Designing an antibody Fv against a bacterial cupin

The target is a bacterial cupin type-2 domain-containing protein: MTEGAMRLQAMATLLMENDRVRVWRYDFEPGAETGWHVHGHEYVITTLTDCALVLELPDGERRESFIPSGSAYSRPKGTEHNVINGGPAPMSFVEVELKDA

The starting antibody Fv, numbered sequentially along its heavy (H:) and light (L:) chains, is: VH: EVQLQESGPSLVKPSQTLSLTCSVTGDSVSKYAWSWIRKFPGNKLEYMGYINRIGSANYHPSLKSRISITRDTSKNQYYLQLNSVTTEDTATYYCARYSLKYWGQGTSVTVSS VL: DIVLTQSPATLSVTPGDSVSLSCRASQSIEDYLHWYQQKSHESPRLLIKYATESISGIPSRFSGSGSGTDFTLSINSVETEDFGMYFCQQGDGPYSTFGGGTKLEIK

Nothing here is measured; every structure and outcome is a computed prediction.

Problem: Round 1 puts lysine in place of H:Arg97 and methionine in place of H:Tyr98. The arginine forms a salt bridge with the target's Glu61, and the tyrosine rests against its Pro58 and Asp59. What happens to binding?

Solution: It is predicted to stay about the same, and the starting design remains the running best. Lysine gives up the salt bridge but lies against target Asp59 and hydrogen-bonds to its backbone. Methionine keeps only the Pro58 contact, and L:Tyr95 loses touch with target Lys77. The gains may roughly offset the losses.

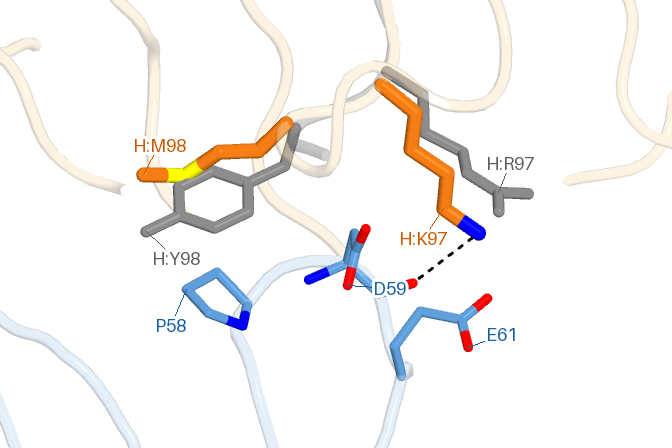
Lysine in place of H:Arg97 and methionine in place of H:Tyr98, with old side chains gray, new ones orange, and target Pro58, Asp59 and Glu61 blue. Each close-up shows one of several predicted models, with close polar atoms joined by dashes; some don't hold up in repeat predictions, and the text doesn't count them.

Problem: Round 2 puts serine in place of H:Asn52 and aspartate in place of H:Ser99. The old residues hydrogen-bond to target Glu80 and Asp59, respectively. True or false: this pair would impair recognition?

Solution: True, predicted recognition is greatly impaired, and no reliable binding geometry emerges. Serine may be too short to reach Glu80, and aspartate may repel Asp59, but the two effects cannot be separated.

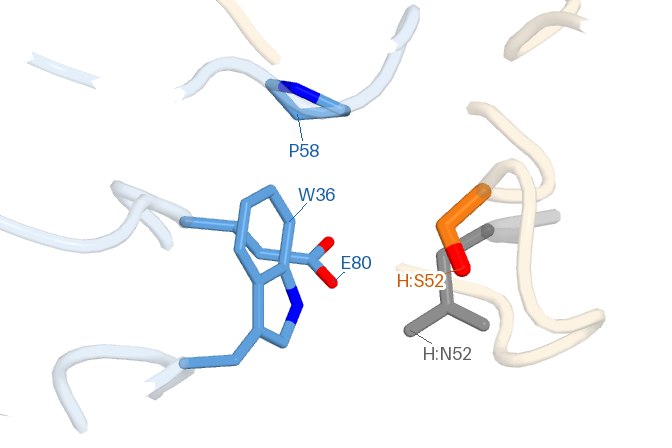
Serine in place of H:Asn52, with target Trp36, Pro58 and Glu80.

Problem: Round 3 puts histidine in place of H:Tyr98, which lies against target Pro58 and Asp59, and tyrosine in place of L:Asp31, which forms a salt bridge with target Arg63. How does this alter the interaction?

Solution: The modelled interaction is much diminished, and the new contacts are uncertain. A neutral tyrosine cannot replace the charge pairing, while histidine offers a smaller, more polar ring. Either could contribute.

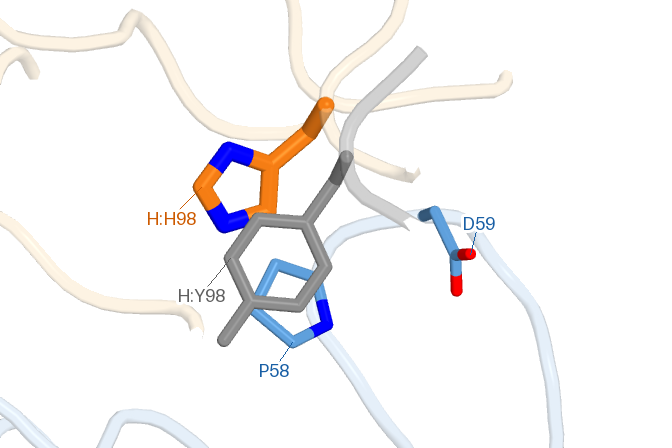
Histidine in place of H:Tyr98, with target Pro58 and Asp59.

Problem: Round 4 puts phenylalanine in place of L:Tyr32 and isoleucine in place of L:Tyr95. The first tyrosine hydrogen-bonds to target Arg63 and Arg75, and the second touches target Lys77 and Gly78. May I ask whether this loosens the binder's hold?

Solution: Yes, the predicted hold is reduced, and the binder cannot be placed with confidence. Phenylalanine lacks the hydroxyl that engages the arginines, which is a plausible cost, though isoleucine may share the blame.

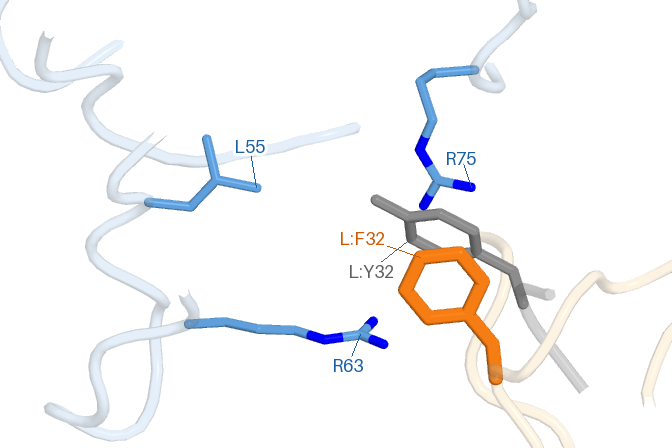
Phenylalanine in place of L:Tyr32, with target Leu55, Arg63 and Arg75.

Problem: Round 5 again puts phenylalanine in place of L:Tyr32, the partner of target Arg63 and Arg75, now with arginine in place of L:Tyr50, which leans on Arg63. What happens to binding?

Solution: It is predicted to fall sharply, leaving no trustworthy picture of the contacts. Besides losing the hydroxyl, the binder brings a positive charge toward Arg63, so repulsion may add to the damage.

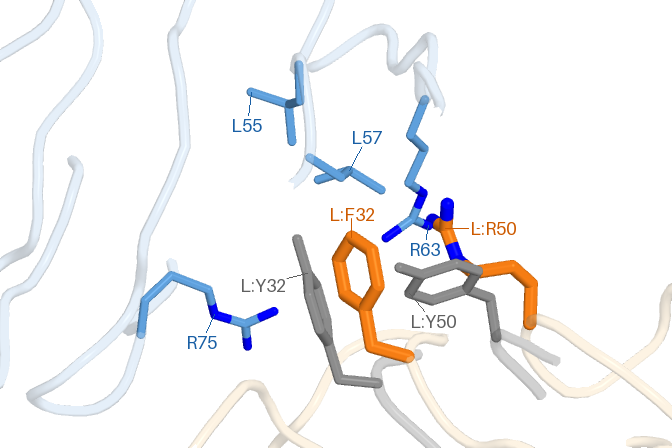
Phenylalanine in place of L:Tyr32 and arginine in place of L:Tyr50, overlaid on the earlier design's pose, with target Leu55, Leu57, Arg63 and Arg75.

Problem: Round 6 puts tryptophan in place of H:Arg97, which pairs with target Glu61, and arginine in place of L:Tyr50, which contacts target Arg63. Suppose I claim that recognition would suffer. Is that true?

Solution: True, it is expected to suffer badly, and the arrangement of the complex is unresolved. Bulky tryptophan removes a positive charge that lysine preserves in round 1, and the new arginine may again repel Arg63. Neither substitution is tested alone.

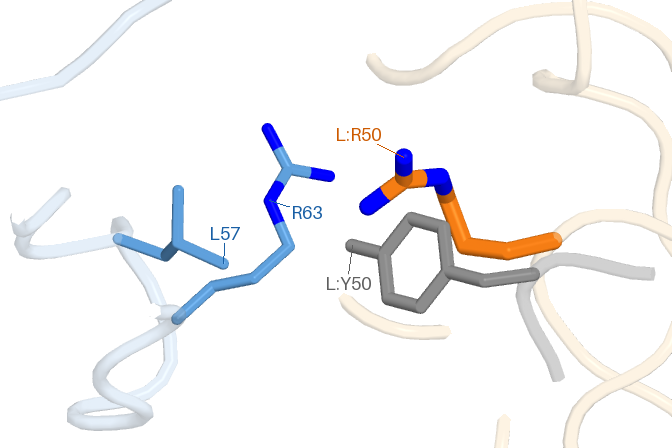
Arginine in place of L:Tyr50, with target Leu57 and Arg63.

Problem: Round 7 puts phenylalanine in place of H:Tyr50 and alanine in place of H:Ser99. The old residues hydrogen-bond to target Glu80 and Asp59, respectively. How does the interaction change?

Solution: The computed interaction is greatly diminished, with no dependable structure to inspect. Each substitution deletes a hydroxyl, suggesting that at least one of these bonds to the target's acidic residues matters in this design.

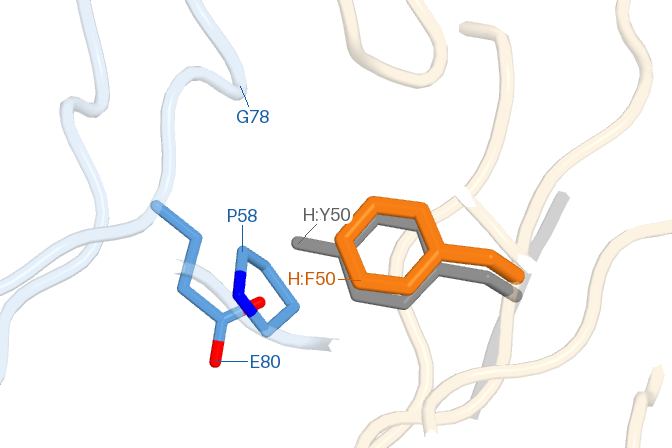
Phenylalanine in place of H:Tyr50, with target Pro58, Gly78 and Glu80.

Problem: Round 8 puts phenylalanine in place of H:Tyr32, which sits against target Asp59. Would you say this reduces the hold?

Solution: No, the predicted hold is essentially unaffected, and the starting design is still the running best. Phenylalanine keeps the Asp59 contact and also touches target Gly60. The ring seems to do the work here, with little need for the hydroxyl.

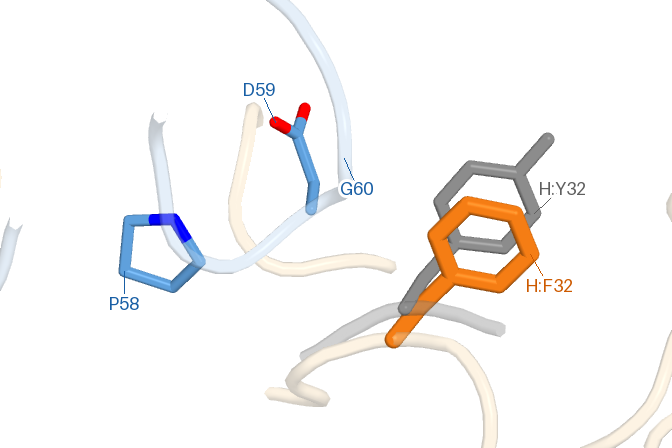
Phenylalanine in place of H:Tyr32, with target Pro58, Asp59 and Gly60.

Problem: Round 9 puts glutamine in place of L:Tyr50, which rests on target Arg63. What happens to binding?

Solution: It is predicted to go down, and glutamine's contacts cannot be assigned reliably. This single substitution shows that the tyrosine itself contributes, probably because its flat ring supports the arginine better than a flexible amide side chain can.

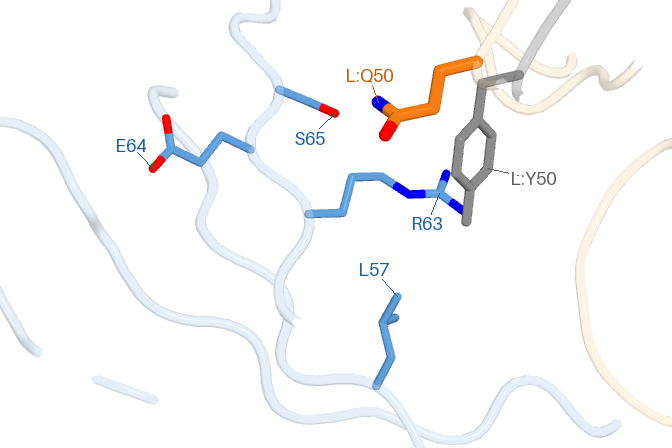
Glutamine in place of L:Tyr50, with target Leu57, Arg63, Glu64 and Ser65.

Problem: Round 10 puts lysine in place of H:Arg53 and histidine in place of L:Tyr50. The arginine only grazes target Trp36, Leu57, Pro58 and Gly60, while the tyrosine supports target Arg63. True or false: recognition would be impaired?

Solution: True, modelled recognition is severely impaired, and the binder's placement is uncertain. Histidine's smaller ring may be a poor platform for Arg63, although a cost from lysine cannot be excluded.

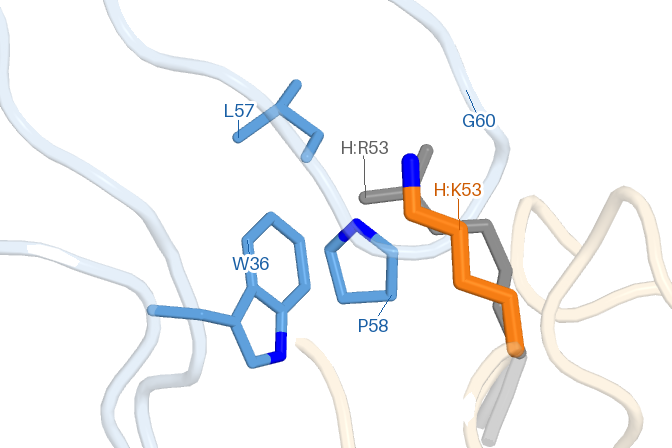
Lysine in place of H:Arg53, with target Trp36, Leu57, Pro58 and Gly60.

Problem: Round 11 puts glutamine in place of L:Tyr95, which lies against Lys77 and Gly78 in a target loop. How does this alter the interaction?

Solution: The predicted interaction is enhanced, and this variant becomes the running best. Glutamine only brushes target Pro76 and Lys77, so the contacts do not explain the gain. Perhaps a flexible polar side chain is easier to accommodate beside this loop.

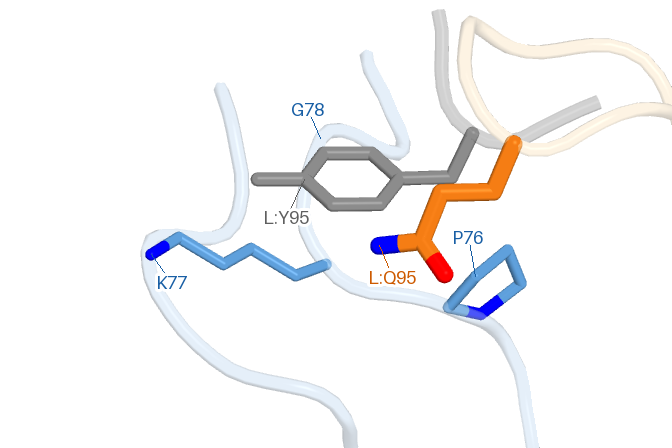
Glutamine in place of L:Tyr95, with target Pro76, Lys77 and Gly78.

Problem: With L:Gln95 carried forward, round 12 puts leucine in place of H:Tyr98, which contacts target Pro58 and Asp59. If I may ask, does the hold weaken?

Solution: Yes, the predicted hold is far weaker than the running best's, and no convincing complex emerges. Branched leucine may fit this loop less well than a flat ring or the pliable methionine tolerated in round 1, though that methionine sits in a different background.

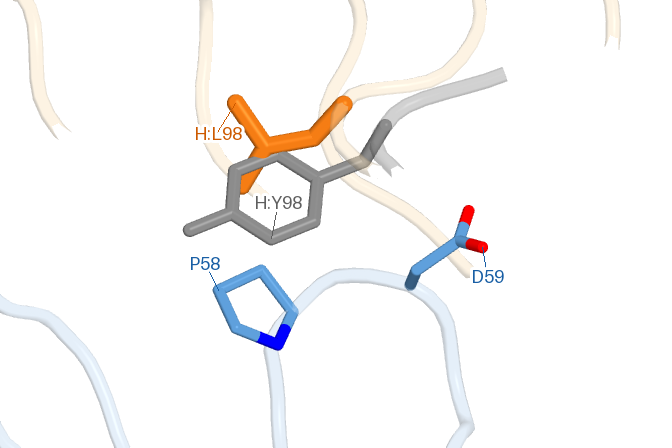
Leucine in place of H:Tyr98, with target Pro58 and Asp59.

Problem: Round 13 puts phenylalanine in place of H:Asn58 and tyrosine in place of L:Glu30. In the running best, the asparagine hydrogen-bonds to target Glu80, while the glutamate touches target Tyr73 and forms a salt bridge with target Arg75. What happens to binding?

Solution: It is predicted to go up, and both substitutions join the running best. Phenylalanine settles against target Val38. Tyrosine meets target Ile67 and Tyr73 and hydrogen-bonds to the backbone of target Phe66.

Elsewhere, L:Gln27 gains hydrogen bonds to target Glu42 and Ser74. The backbone hydrogen bond between H:Ala33 and target Pro58 disappears, as do the hydrogen bond from H:Ser99 to target Asp59 and the salt bridge from L:Lys49 to target Glu61. Covering nonpolar surface may outweigh the lost polar contacts, but neither ring can take the credit alone.

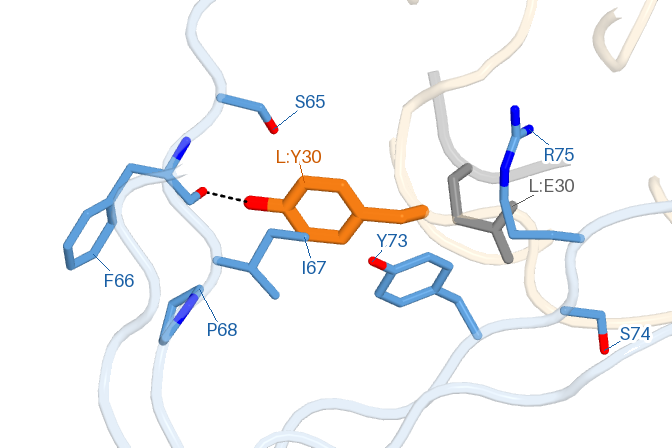
Tyrosine in place of L:Glu30, with target residues including Phe66, Ile67, Tyr73 and Arg75.

Problem: Round 14 puts proline in place of L:Ile29, which skims target Tyr73 and Ser74, and tryptophan in place of L:Tyr50, which lies against target Arg63. Is it true that this would impair recognition?

Solution: True, predicted recognition falls far below that of the running best, and the contacts remain unclear. Proline could distort the loop carrying L:Tyr30, and tryptophan could be too large for the space beside Arg63.

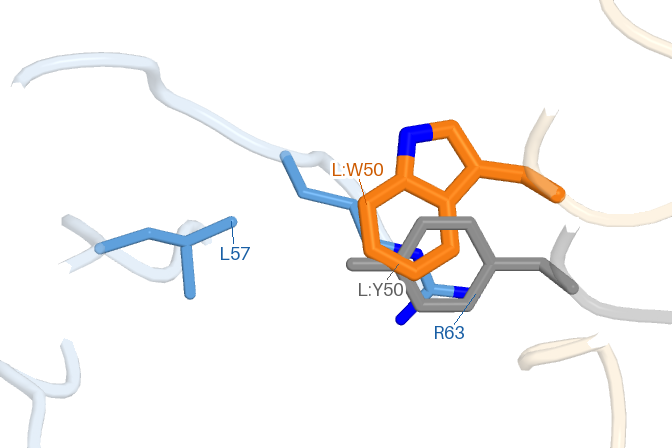
Tryptophan in place of L:Tyr50, with target Leu57 and Arg63.

Problem: Round 15 puts proline in place of H:Ala33, which now touches target Pro58 and uses its backbone to hydrogen-bond to target Asp59. How is the interaction affected?

Solution: The computed interaction is greatly diminished, with no well-defined docking. Proline has no backbone NH to donate and restricts the chain's shape, so it may break that hydrogen bond or crowd the target loop.

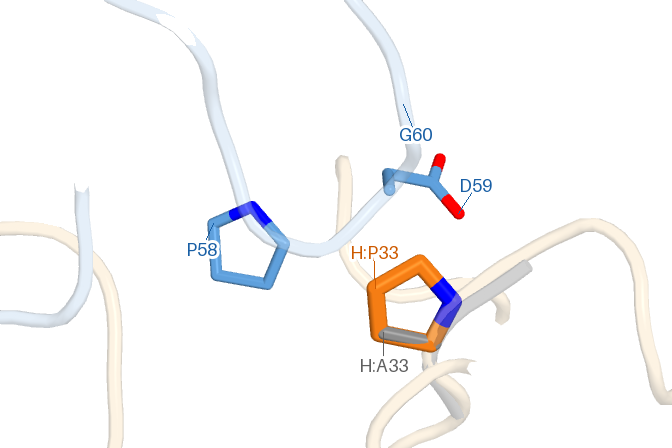
Proline in place of H:Ala33, overlaid on the earlier design's pose, with target Pro58, Asp59 and Gly60.

Problem: Round 16 puts alanine in place of H:Ile54, which has no consistent target contact, and tyrosine in place of L:Pro94, which touches target Gly78. Do you think the hold is reduced?

Solution: No, the predicted hold becomes firmer, and both substitutions enter the running best. Alanine likewise makes no lasting contact, and tyrosine stays against Gly78. L:Gln95 gains a hydrogen bond to the backbone of target Lys77, while L:Gln27 loses its contacts with target Glu42 and Ser74. Removing proline may free the loop to position L:Gln95, but an indirect contribution from alanine remains possible.

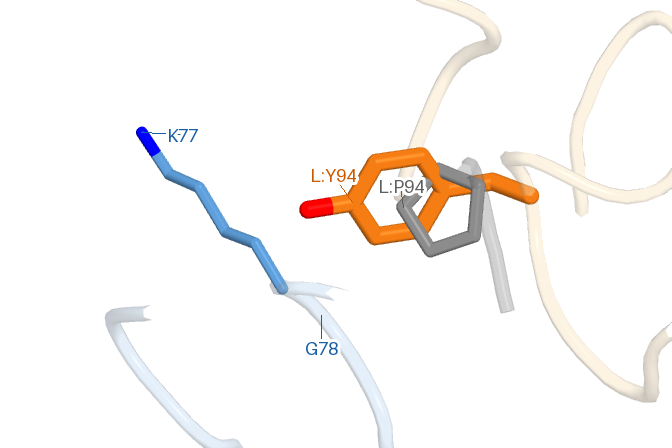
Tyrosine in place of L:Pro94, with target Lys77 and Gly78.

The best design overall carries H:Ala54, H:Phe58, L:Tyr30, L:Tyr94 and L:Gln95: VH: EVQLQESGPSLVKPSQTLSLTCSVTGDSVSKYAWSWIRKFPGNKLEYMGYINRAGSAFYHPSLKSRISITRDTSKNQYYLQLNSVTTEDTATYYCARYSLKYWGQGTSVTVSS VL: DIVLTQSPATLSVTPGDSVSLSCRASQSIYDYLHWYQQKSHESPRLLIKYATESISGIPSRFSGSGSGTDFTLSINSVETEDFGMYFCQQGDGYQSTFGGGTKLEIK

It is predicted to bind far better than the starting design, although its modelled interface is only moderately certain.

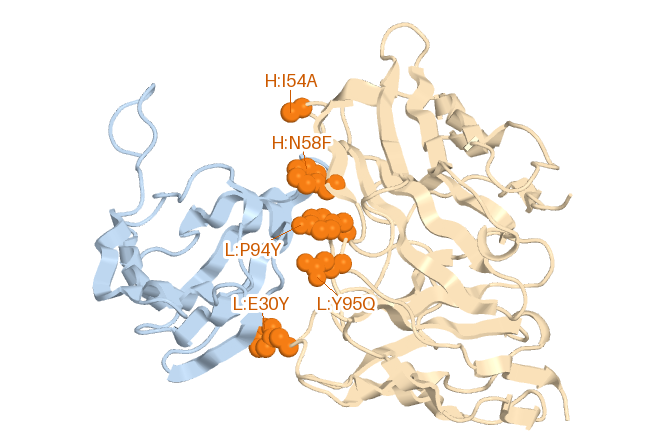
The whole final complex, with the target pale blue, the binder pale orange, and side chains that differ from the start as orange spheres.

What, then, does this target want from a binder? Around its Pro58 and Asp59 loop, the predictions favor small H:Ala33 with its backbone available for bonding, an aromatic ring at H:32, and tyrosine at H:98, where methionine may also serve. They favor keeping a positive charge at H:97 for target Asp59 and Glu61, and the hydrogen-bond donors H:Tyr50 and H:Asn52 for target Glu80, though the evidence for these three comes from paired substitutions.

Around target Arg63 and Arg75, the favored side chains are tyrosines and acids. L:Tyr50 and L:Tyr32 lie against the arginines, while L:Asp31 and L:Glu53 form salt bridges with Arg63. Beside target Lys77, the predictions prefer glutamine to tyrosine at L:95. They also favor two pairs: H:Phe58 with L:Tyr30, which cover target Val38 and Tyr73, and H:Ala54 with L:Tyr94, the latter against target Gly78.

The clearest things to avoid, by these predictions, are proline at H:33, leucine at H:98 and glutamine at L:50, where every other replacement tried also belongs to a poorer variant. More tentatively, they argue against placing like charges opposite target Asp59 or Arg63, and against removing hydroxyls that hydrogen-bond to the target's charged residues.